# A nanobody against MltG from Tepidibacter

The target was the endolytic transglycosylase MltG from Tepidibacter, possibly a single domain of it: MNINTTIEDTKTPSEDNSKIAMQDVVYFQVKSGQSGAQVASNLEDLGLIESSQDFLAKLKELNLENSIKANTYKLKTELSIDEIISILTK

The starting binder was a nanobody of 119 residues: QVQLQESGGGLVQAGGSLRLSCAASGTDLSTKTMGWYRQAPGKQREWVAGISPSGTEIYADFVKGRFTISRDNAKNTVFLQMNSLKPEDTAVYYCNRGALRRPYSDGPWGKGTQVTVSS

Predicted complex (target, then binder):
């Protein structure tokens, strides 16, 4: 095992670490050929949703798993899963 | 033991380009969402761009197509190609793990690399 888990919970080396400003709007890309599961995983990995499983389950419930189009989407941060699905499946 | 080393900054005129690098040791970046952040004097550190483990990119609105984040997992390195630079891009640039809903990047932070864009 090469991952060093002795991560100090020390703050950054700078003396006064400012809080990180969050952006109100981001650009998220869905590439051609990505499945609904891959889109959900990317949304979670990038911090736009809490649970890729919930996102994918909602897509399946709505029968929209194959309705997400490749595009670059302008998304507000803090959108709900339902709001993101609405944007990605227009 | 985890170390992040940013490099590639410098002084450039507006309209110019720079390519930043972030080399990591003590951790494997290939399984991590990675981000670039920047901090101008007297301002909060702000997120600039992110890249998922699968290579999917996400950008802050102010980037407007001018920057490109990328990764080279064989070199355990993340890059930021910065084009069409503007004076307001002047800041110290840092890499770190970053997800939008996890604004408290899991340190440590490197020392950063200074980017200065003159008008």
């Amino acid at each position: 095992m090469n991952i060093n888990t002795t991560i100090e919970d020390t703050k950054t080396p700078s003396e006064d670490n400012s809080k990180i400003a969050m952006q109100d709007v981001v650009y998220f890309q869905v590439k051609s050929g990505q499945s609904g599961a891959q889109v959900a995983s990317n949304l979670e990995d990038l911090g736009l949703i809490e649970s890729s499983q919930d996102f994918l389950a909602k897509l399946k419930e709505l029968n929209l798993e194959n309705s997400i189009k490749a595009n670059t989407y302008k998304l507000k941060t803090e959108l709900s899963i339902d709001e993101i699905i609405s944007i990605l499946t227009k | 033991q985890v170390q992040l080393q940013e490099s590639g900054g410098g002084l450039v005129q507006a309209g110019g380009s720079l390519r930043l690098s972030c080399a990591a040791s003590g951790t494997d970046l290939s399984t991590k969402t990675m981000g670039w952040y920047r901090q101008a004097p007297g301002k909060q550190r702000e997120w600039v761009a992110g890249i998922s483990p699968s290579g999917t990119e996400i950008y802050a609105d102010f980037v407007k197509g001018r920057f490109t984040i990328s990764r080279d997992n064989a070199k355990n390195t993340v890059f930021l190609q910065m084009n069409s630079l503007k004076p307001e891009d002047t800041a110290v640039y840092y890499c770190n793990r970053g997800a939008l809903r996890r604004p408290y990047s899991d340190g440590p932070w490197g020392k950063g690399t200074q980017v200065t864009v003159s008008s």

The site combined a target strand around V26 to Q29, a helical stretch carrying N42, D45 and L46, and neighboring loops. The nanobody's CDR2 lay against the strand and helix, CDR1 touched target D45, and CDR3 met target L46 to E50. Framework residues contacted target I20, A21, Q23 and the strand. Numbering is sequential along each chain and follows no antibody scheme.

All structures and changes in binding came from computational prediction, and none was measured in a laboratory. Each round edited the parent sequence, the best design up to that point, and was compared with it.

## CDR2 and the target helix

Round 1 made P53Y/I58L. Binder P53 had rested on target D45, and I58 on the hydrophobic target residues V26, L46 and L48. Predicted affinity held about level, and the parent sequence stayed. Y53 added a hydrogen bond to target S41 and L58 reached target F28, but these contacts brought no net benefit.

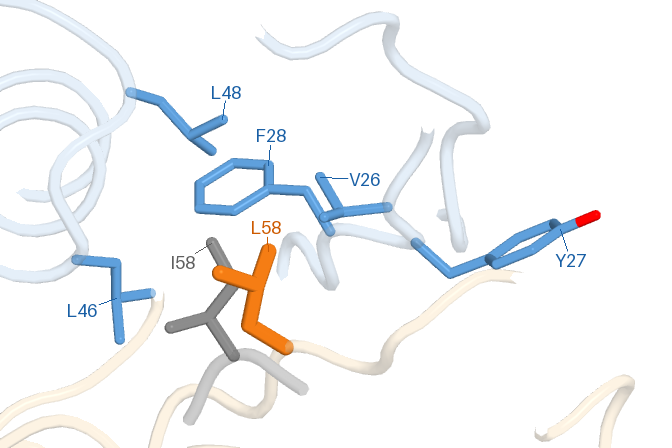
I58L beside target V26, F28, L46 and L48, with the old side chain gray, the new one orange and target residues blue. These views use one predicted model apiece and draw its polar contacts as dashes; the text counts only contacts that most of the models share.

In round 2, S52K replaced a small serine that hydrogen-bonded to target N42 and lay against target L46. Predicted affinity decreased sharply, and the edit was dropped. The complex could not be modelled with confidence, so the lysine's contacts were unknown. A long, charged side chain may have been too much for this space against the helix.

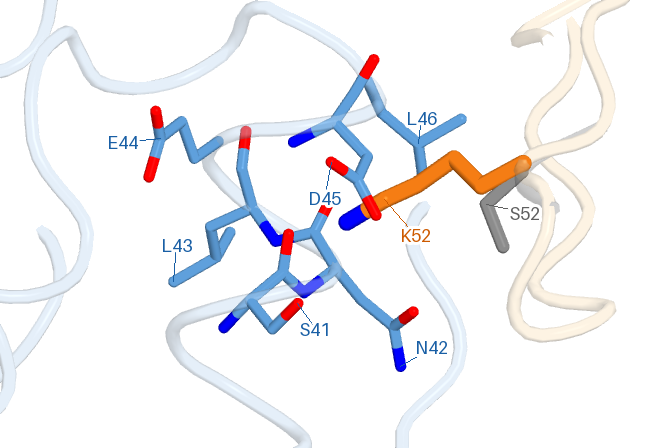
S52K near target N42, D45 and L46, with the variant laid onto the earlier design's pose.

Round 3 combined S52K/S54T, changing two serines that both hydrogen-bonded to target N42. The decrease in predicted affinity was again large, and the pair was discarded. No reliable pose emerged. Since K52 had done this alone, little could be said of T54 except that it provided no rescue.

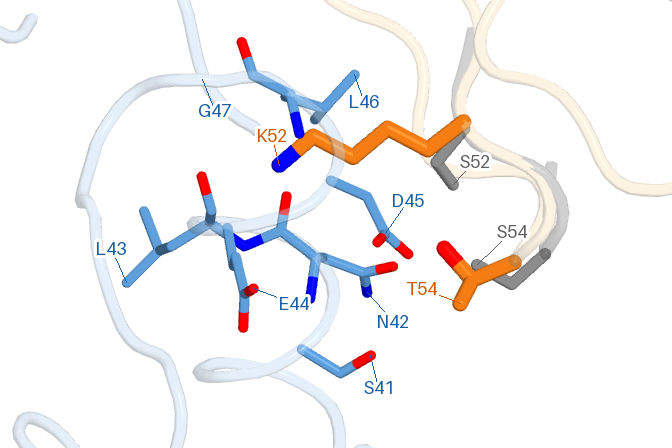
S52K/S54T near target N42, D45 and L46, with the variant laid onto the earlier design's pose.

Round 4 tested T33D/I58K. Binder T33 had touched target D45 and hydrogen-bonded to its backbone, while I58 occupied the hydrophobic patch. Predicted affinity decreased steeply, so the parent sequence remained. The binding pose was uncertain. Either edit could have been responsible: D33 would bring one carboxylate near another, and K58 would put a charge among nonpolar side chains.

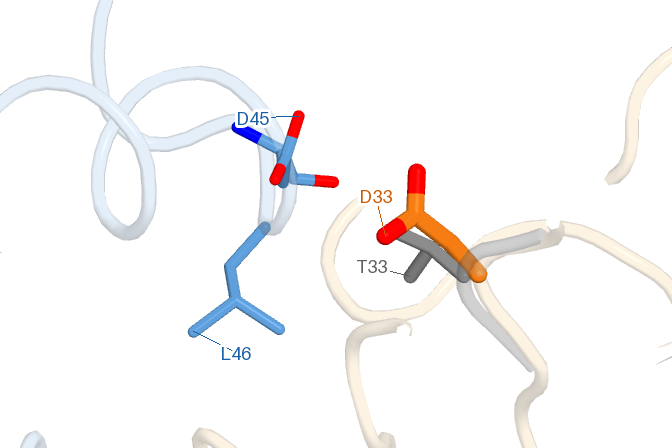
T33D near target D45 and L46, with the variant laid onto the earlier design's pose.

## CDR3 and the CDR2 strand

Round 5 introduced R101G/G107D into CDR3. R101 had formed a salt bridge with target E50 and a hydrogen bond to the backbone of target G47; G107 had no stable contact. Predicted affinity was essentially unchanged, and neither edit was kept. The pose shifted, leaving G101 grazing target I20 to M22 and D107 without a steady partner. Binder R102 took over the bond to target G47, which may have offset the loss.

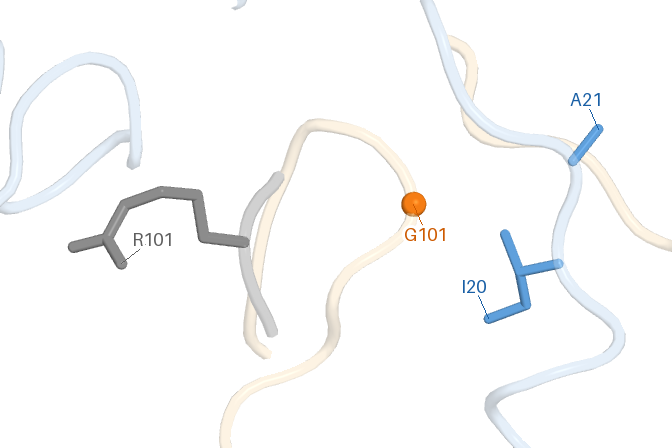
R101G near target I20 and A21, with the old binder laid onto the new pose.

In round 6 the edits were I51F/T56F. I51 had only brushed target L46, whereas T56 lay against target F28 and N42 and hydrogen-bonded to the latter. Predicted affinity decreased, and both were set aside. F51 remained peripheral. F56 spread onto target V30, Q34 and V39 but could not bond to N42, suggesting that extra packing was a poor trade for polar contact, although its effect was not isolated.

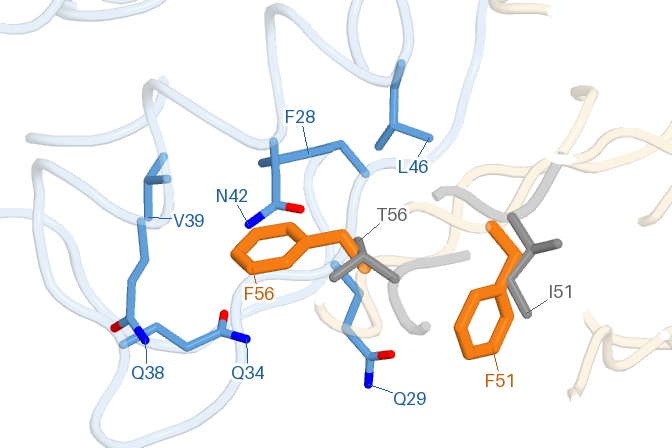
I51F/T56F with target F28, Q34, V39, N42 and L46.

Round 7 paired T56N/Y59W, changing the same threonine and a tyrosine whose backbone hydrogen-bonded to that of target Y27. Predicted affinity increased, and this variant became the parent sequence. N56 hydrogen-bonded to target Q34, N42 and the backbone of Q29. W59 preserved the backbone pairing and also packed against target Y27 and Q29. An amide can both donate and accept hydrogen bonds, and an indole offers a broad face, so either or both may have helped.

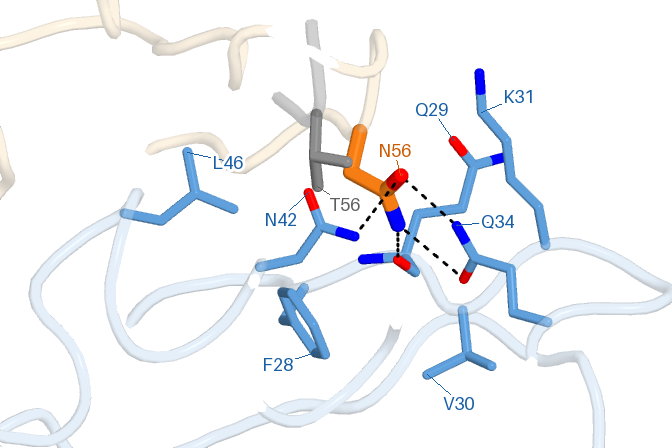
T56N among target F28, Q29, Q34 and N42.

Round 8 made the single edit I58M, at the residue resting on target V26, L46 and L48. A large increase in predicted affinity followed, and M58 joined N56 and W59 in the parent sequence. Methionine retained those partners and added target F28. Leucine had also reached F28 in round 1, alongside P53Y, with no gain, so that contact was probably not the whole explanation. The flexible, unbranched methionine may have fitted the patch more closely.

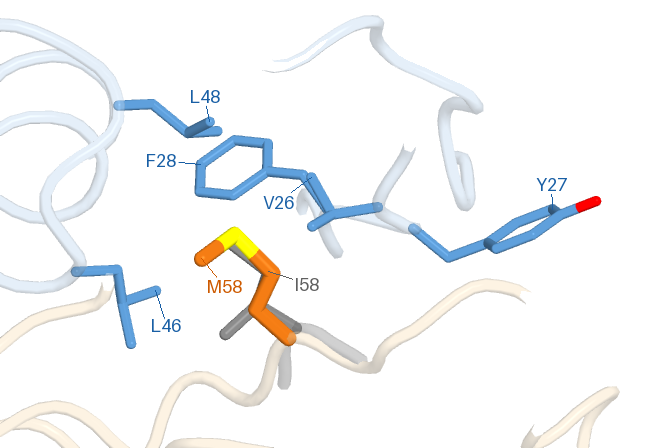
I58M against target V26, F28, L46 and L48.

Round 9 brought S54P/E57D. Binder S54 had hydrogen-bonded to target N42, and E57 had paired backbone to backbone with target Q29. Predicted affinity decreased greatly, and the edits were abandoned. D57 kept its backbone bond, but P54 made only glancing contact with N42, and binder W59 lost its packing on Q29. Proline, which removes the hydroxyl and constrains the loop, was the likelier cause, though it was not tested alone.

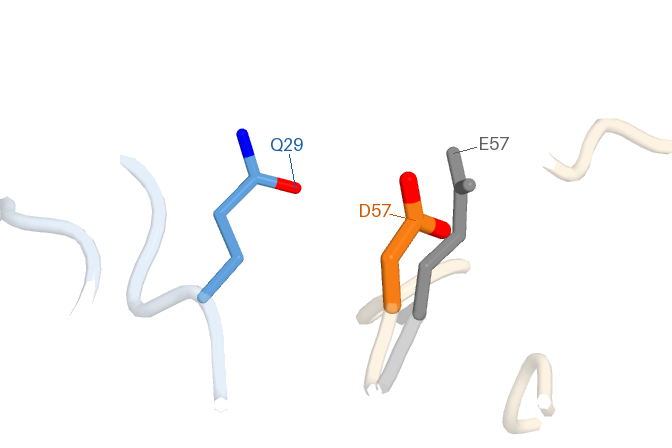
E57D beside target Q29.

## Around target L46 and E50

In round 10, I51R replaced the isoleucine that skimmed target L46. There was no appreciable change in predicted affinity, and the parent sequence stood. Arginine made equally little contact, which suggested that this side chain lay largely outside the interface.

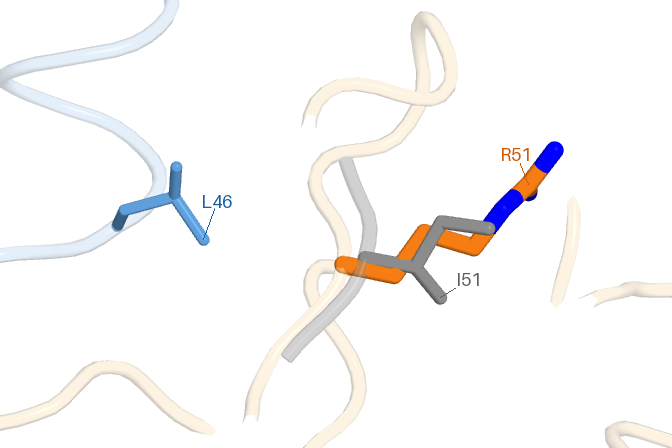
I51R near target L46.

Round 11 made G50Q, at a binder glycine that also scarcely met target L46. The result was a decrease in predicted affinity, and glycine was retained. Q50 packed against L46 and hydrogen-bonded to its backbone, but binder T33, E57 and A99 lost contacts with target D45, Q29 and L46, respectively. The added side chain probably pushed its neighbors away from the target.

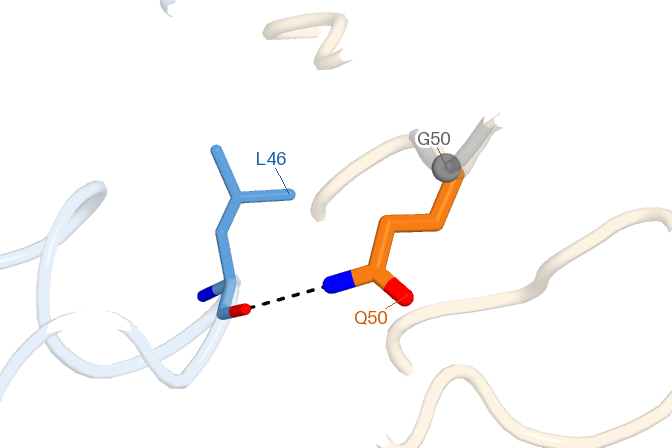
G50Q beside target L46.

Round 12 tried R97H/R102K in CDR3, where R97 had no persistent contact and R102 lightly touched target E50. Predicted affinity stayed about the same, and the pair was not adopted. Neither new residue engaged the target steadily, consistent with little having been at stake in this pose.

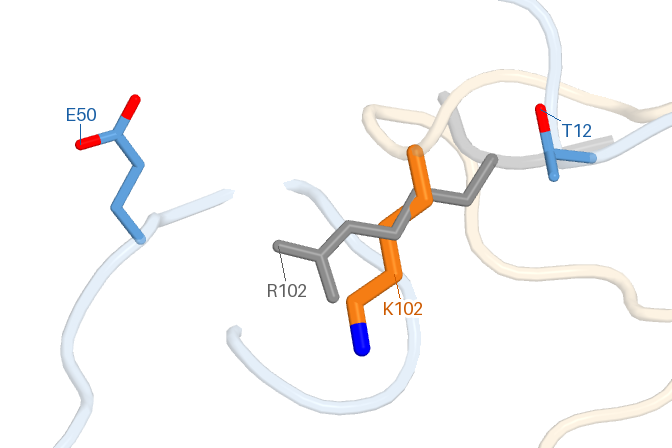
R102K with target T12 and E50.

Round 13 applied M58V to the methionine spanning target V26, F28, L46 and L48. Predicted affinity decreased markedly, so methionine stayed. Valine still touched V26 and L46 but lost F28 and L48. Hydrophobic character alone was evidently insufficient, and the shorter side chain probably left the patch underfilled.

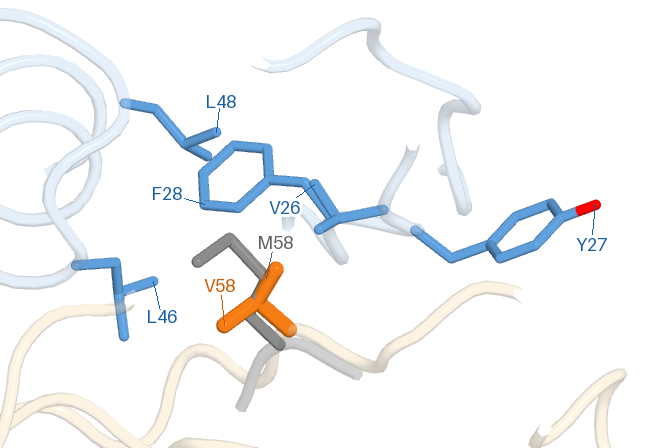
M58V at target V26, F28, L46 and L48.

The edits in round 14 were T33K/R102N. T33 had bonded to the backbone of target D45 and packed against D45 and L46, while R102 was at the fringe of target E50. Predicted affinity decreased, leaving the parent sequence in place. K33 touched D45 without forming a salt bridge and lost both the hydrogen bond and L46; N102 had no lasting contact. The losses at position 33 seemed the more plausible cause, although the edits were not separated.

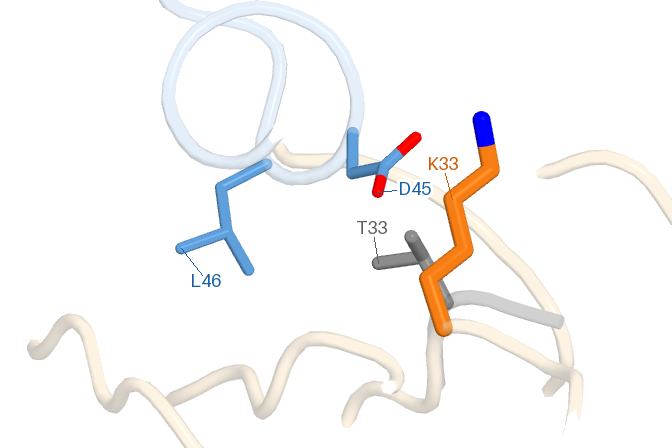
T33K beside target D45 and L46.

Round 15 returned to the glycine just touching target L46, with G50K. This produced a large decrease in predicted affinity and was not carried forward. K50 hydrogen-bonded to the L46 backbone, but binder T33 and A99 came away from L46, and binder M58 from target F28. As with glutamine, a new bond apparently could not repay the disturbance to surrounding packing.

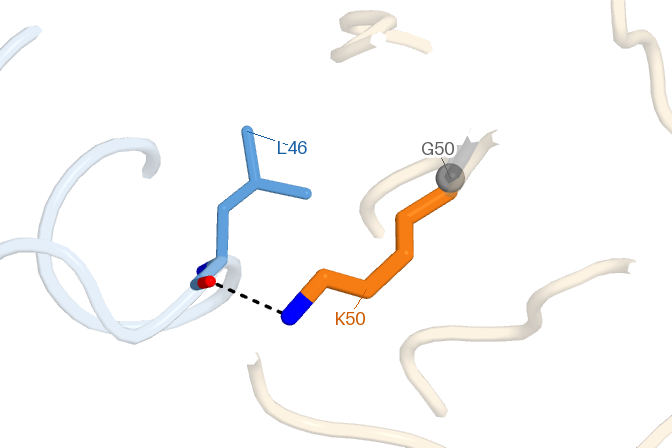
G50K beside target L46.

## The loops along the strand and helix

Round 16 combined N56T/M58V. N56 had bonded to target Q34, N42 and the Q29 backbone, and M58 had covered the hydrophobic patch. Predicted affinity decreased, and the parent sequence was kept. T56 held the bonds to Q34 and N42 but lost that to Q29, while V58 again missed target F28 and L48. The decrease was milder than with M58V alone, so it gave no evidence against threonine. Binder L100 and R101 now packed on target L48, perhaps compensating in part.

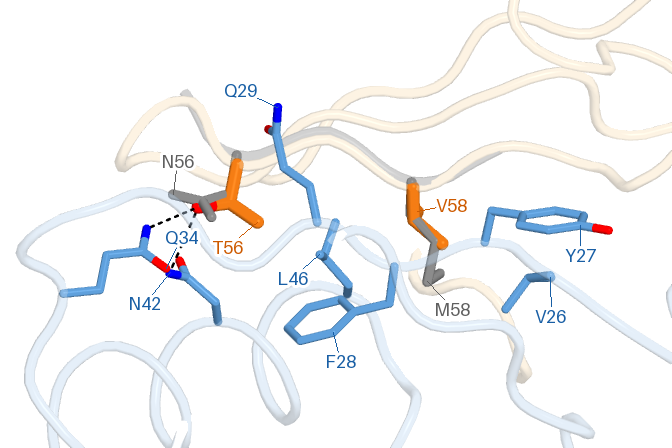
N56T/M58V with target V26, F28, Q29, Q34, N42 and L46.

In round 17, S52I/W59I changed the serine bonded to target N42 and the tryptophan lying on target Y27 and Q29. A decrease in predicted affinity resulted, and neither edit was taken up. I52 packed against the helix without hydrogen bonding, and I59 kept only the backbone pairing with Y27. The pose also shifted, and binder T33 lost its hold on target D45 and L46. Losses at either edited position could have contributed.

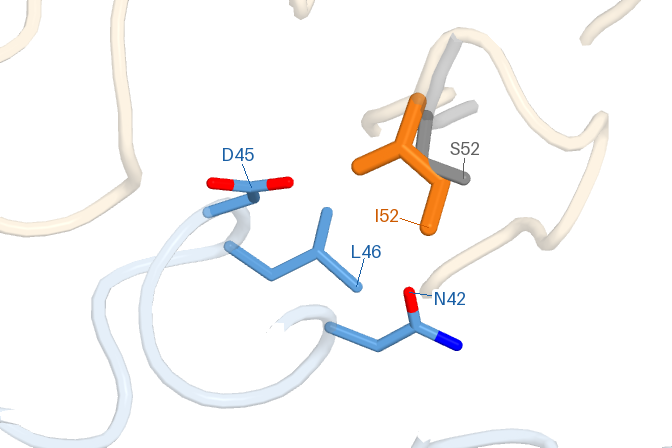
S52I against target N42, D45 and L46.

Round 18 made T33S, removing a methyl group from the threonine that packed against target D45 and L46. Predicted affinity decreased, so threonine remained. Serine preserved the hydrogen bond to the D45 backbone but lost the packing, and binder A99 also lost contact with L46. The methyl group therefore appeared to matter in its own right.

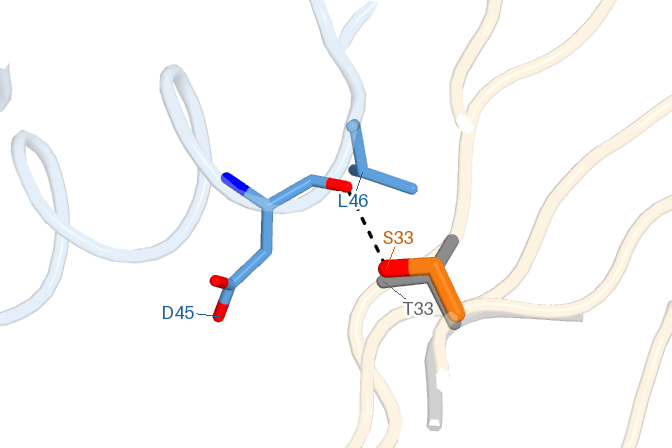
T33S beside target D45 and L46.

Round 19 introduced S52N/R101K. S52 had bonded to target N42 and touched target L46; R101 had packed on target G47 and bonded to the backbone of target L48. Predicted affinity increased, and both edits entered the parent sequence. N52 kept the serine's contacts and added packing and a hydrogen bond with target D45. K101 kept the arginine's contacts and also engaged target T77. Both plausibly extended the polar network, and the gain could not be assigned to one.

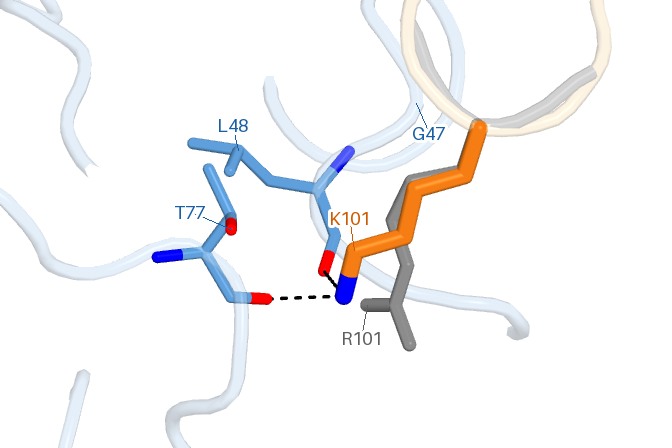
R101K with target G47, L48 and T77, with the old binder laid onto the new pose.

## The interface as a whole

The best design carried S52N/T56N/I58M/Y59W/R101K, with a confidently modelled interface and a large increase in predicted affinity over the start: QVQLQESGGGLVQAGGSLRLSCAASGTDLSTKTMGWYRQAPGKQREWVAGINPSGNEMWADFVKGRFTISRDNAKNTVFLQMNSLKPEDTAVYYCNRGALKRPYSDGPWGKGTQVTVSS

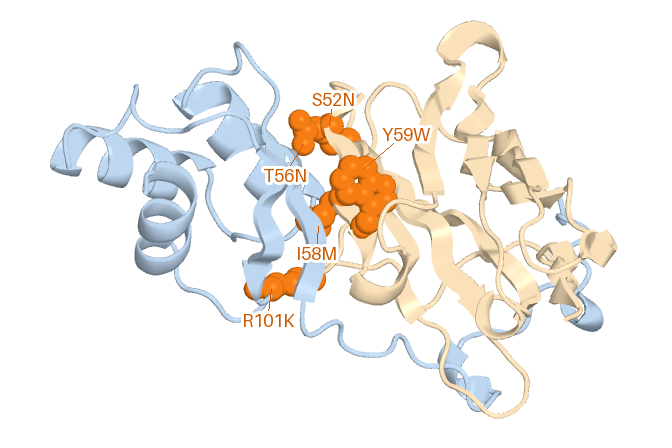
The whole final complex, with the target pale blue, the binder pale orange and the side chains that differ from the start as orange spheres.

The predictions favored a long, flexible hydrophobic side chain at binder position 58, covering target V26, F28, L46 and L48. Methionine there gave the clearest single gain. Around it, they favored compact, neutral hydrogen-bonding residues: N52, S54 and N56 facing target N42, and T33 offering both a hydroxyl and a methyl group near target D45 and L46. Binder W59 lay on the target strand and K101 reached target T77, but these two, like N52 and N56, were gained only in paired edits. The framework contacts with target I20 to Y27 persisted but were never tested.

Binder positions 51, 97 and 107 appeared tolerant. The predictions argued against a long side chain in place of G50, lysine at 52, valine at 58 and serine at 33. Less certainly, they disfavored a charge at 33 or 58, proline at 54, phenylalanine at 56, isoleucine at 52 or 59, and new contacts that displaced the packing around target L46.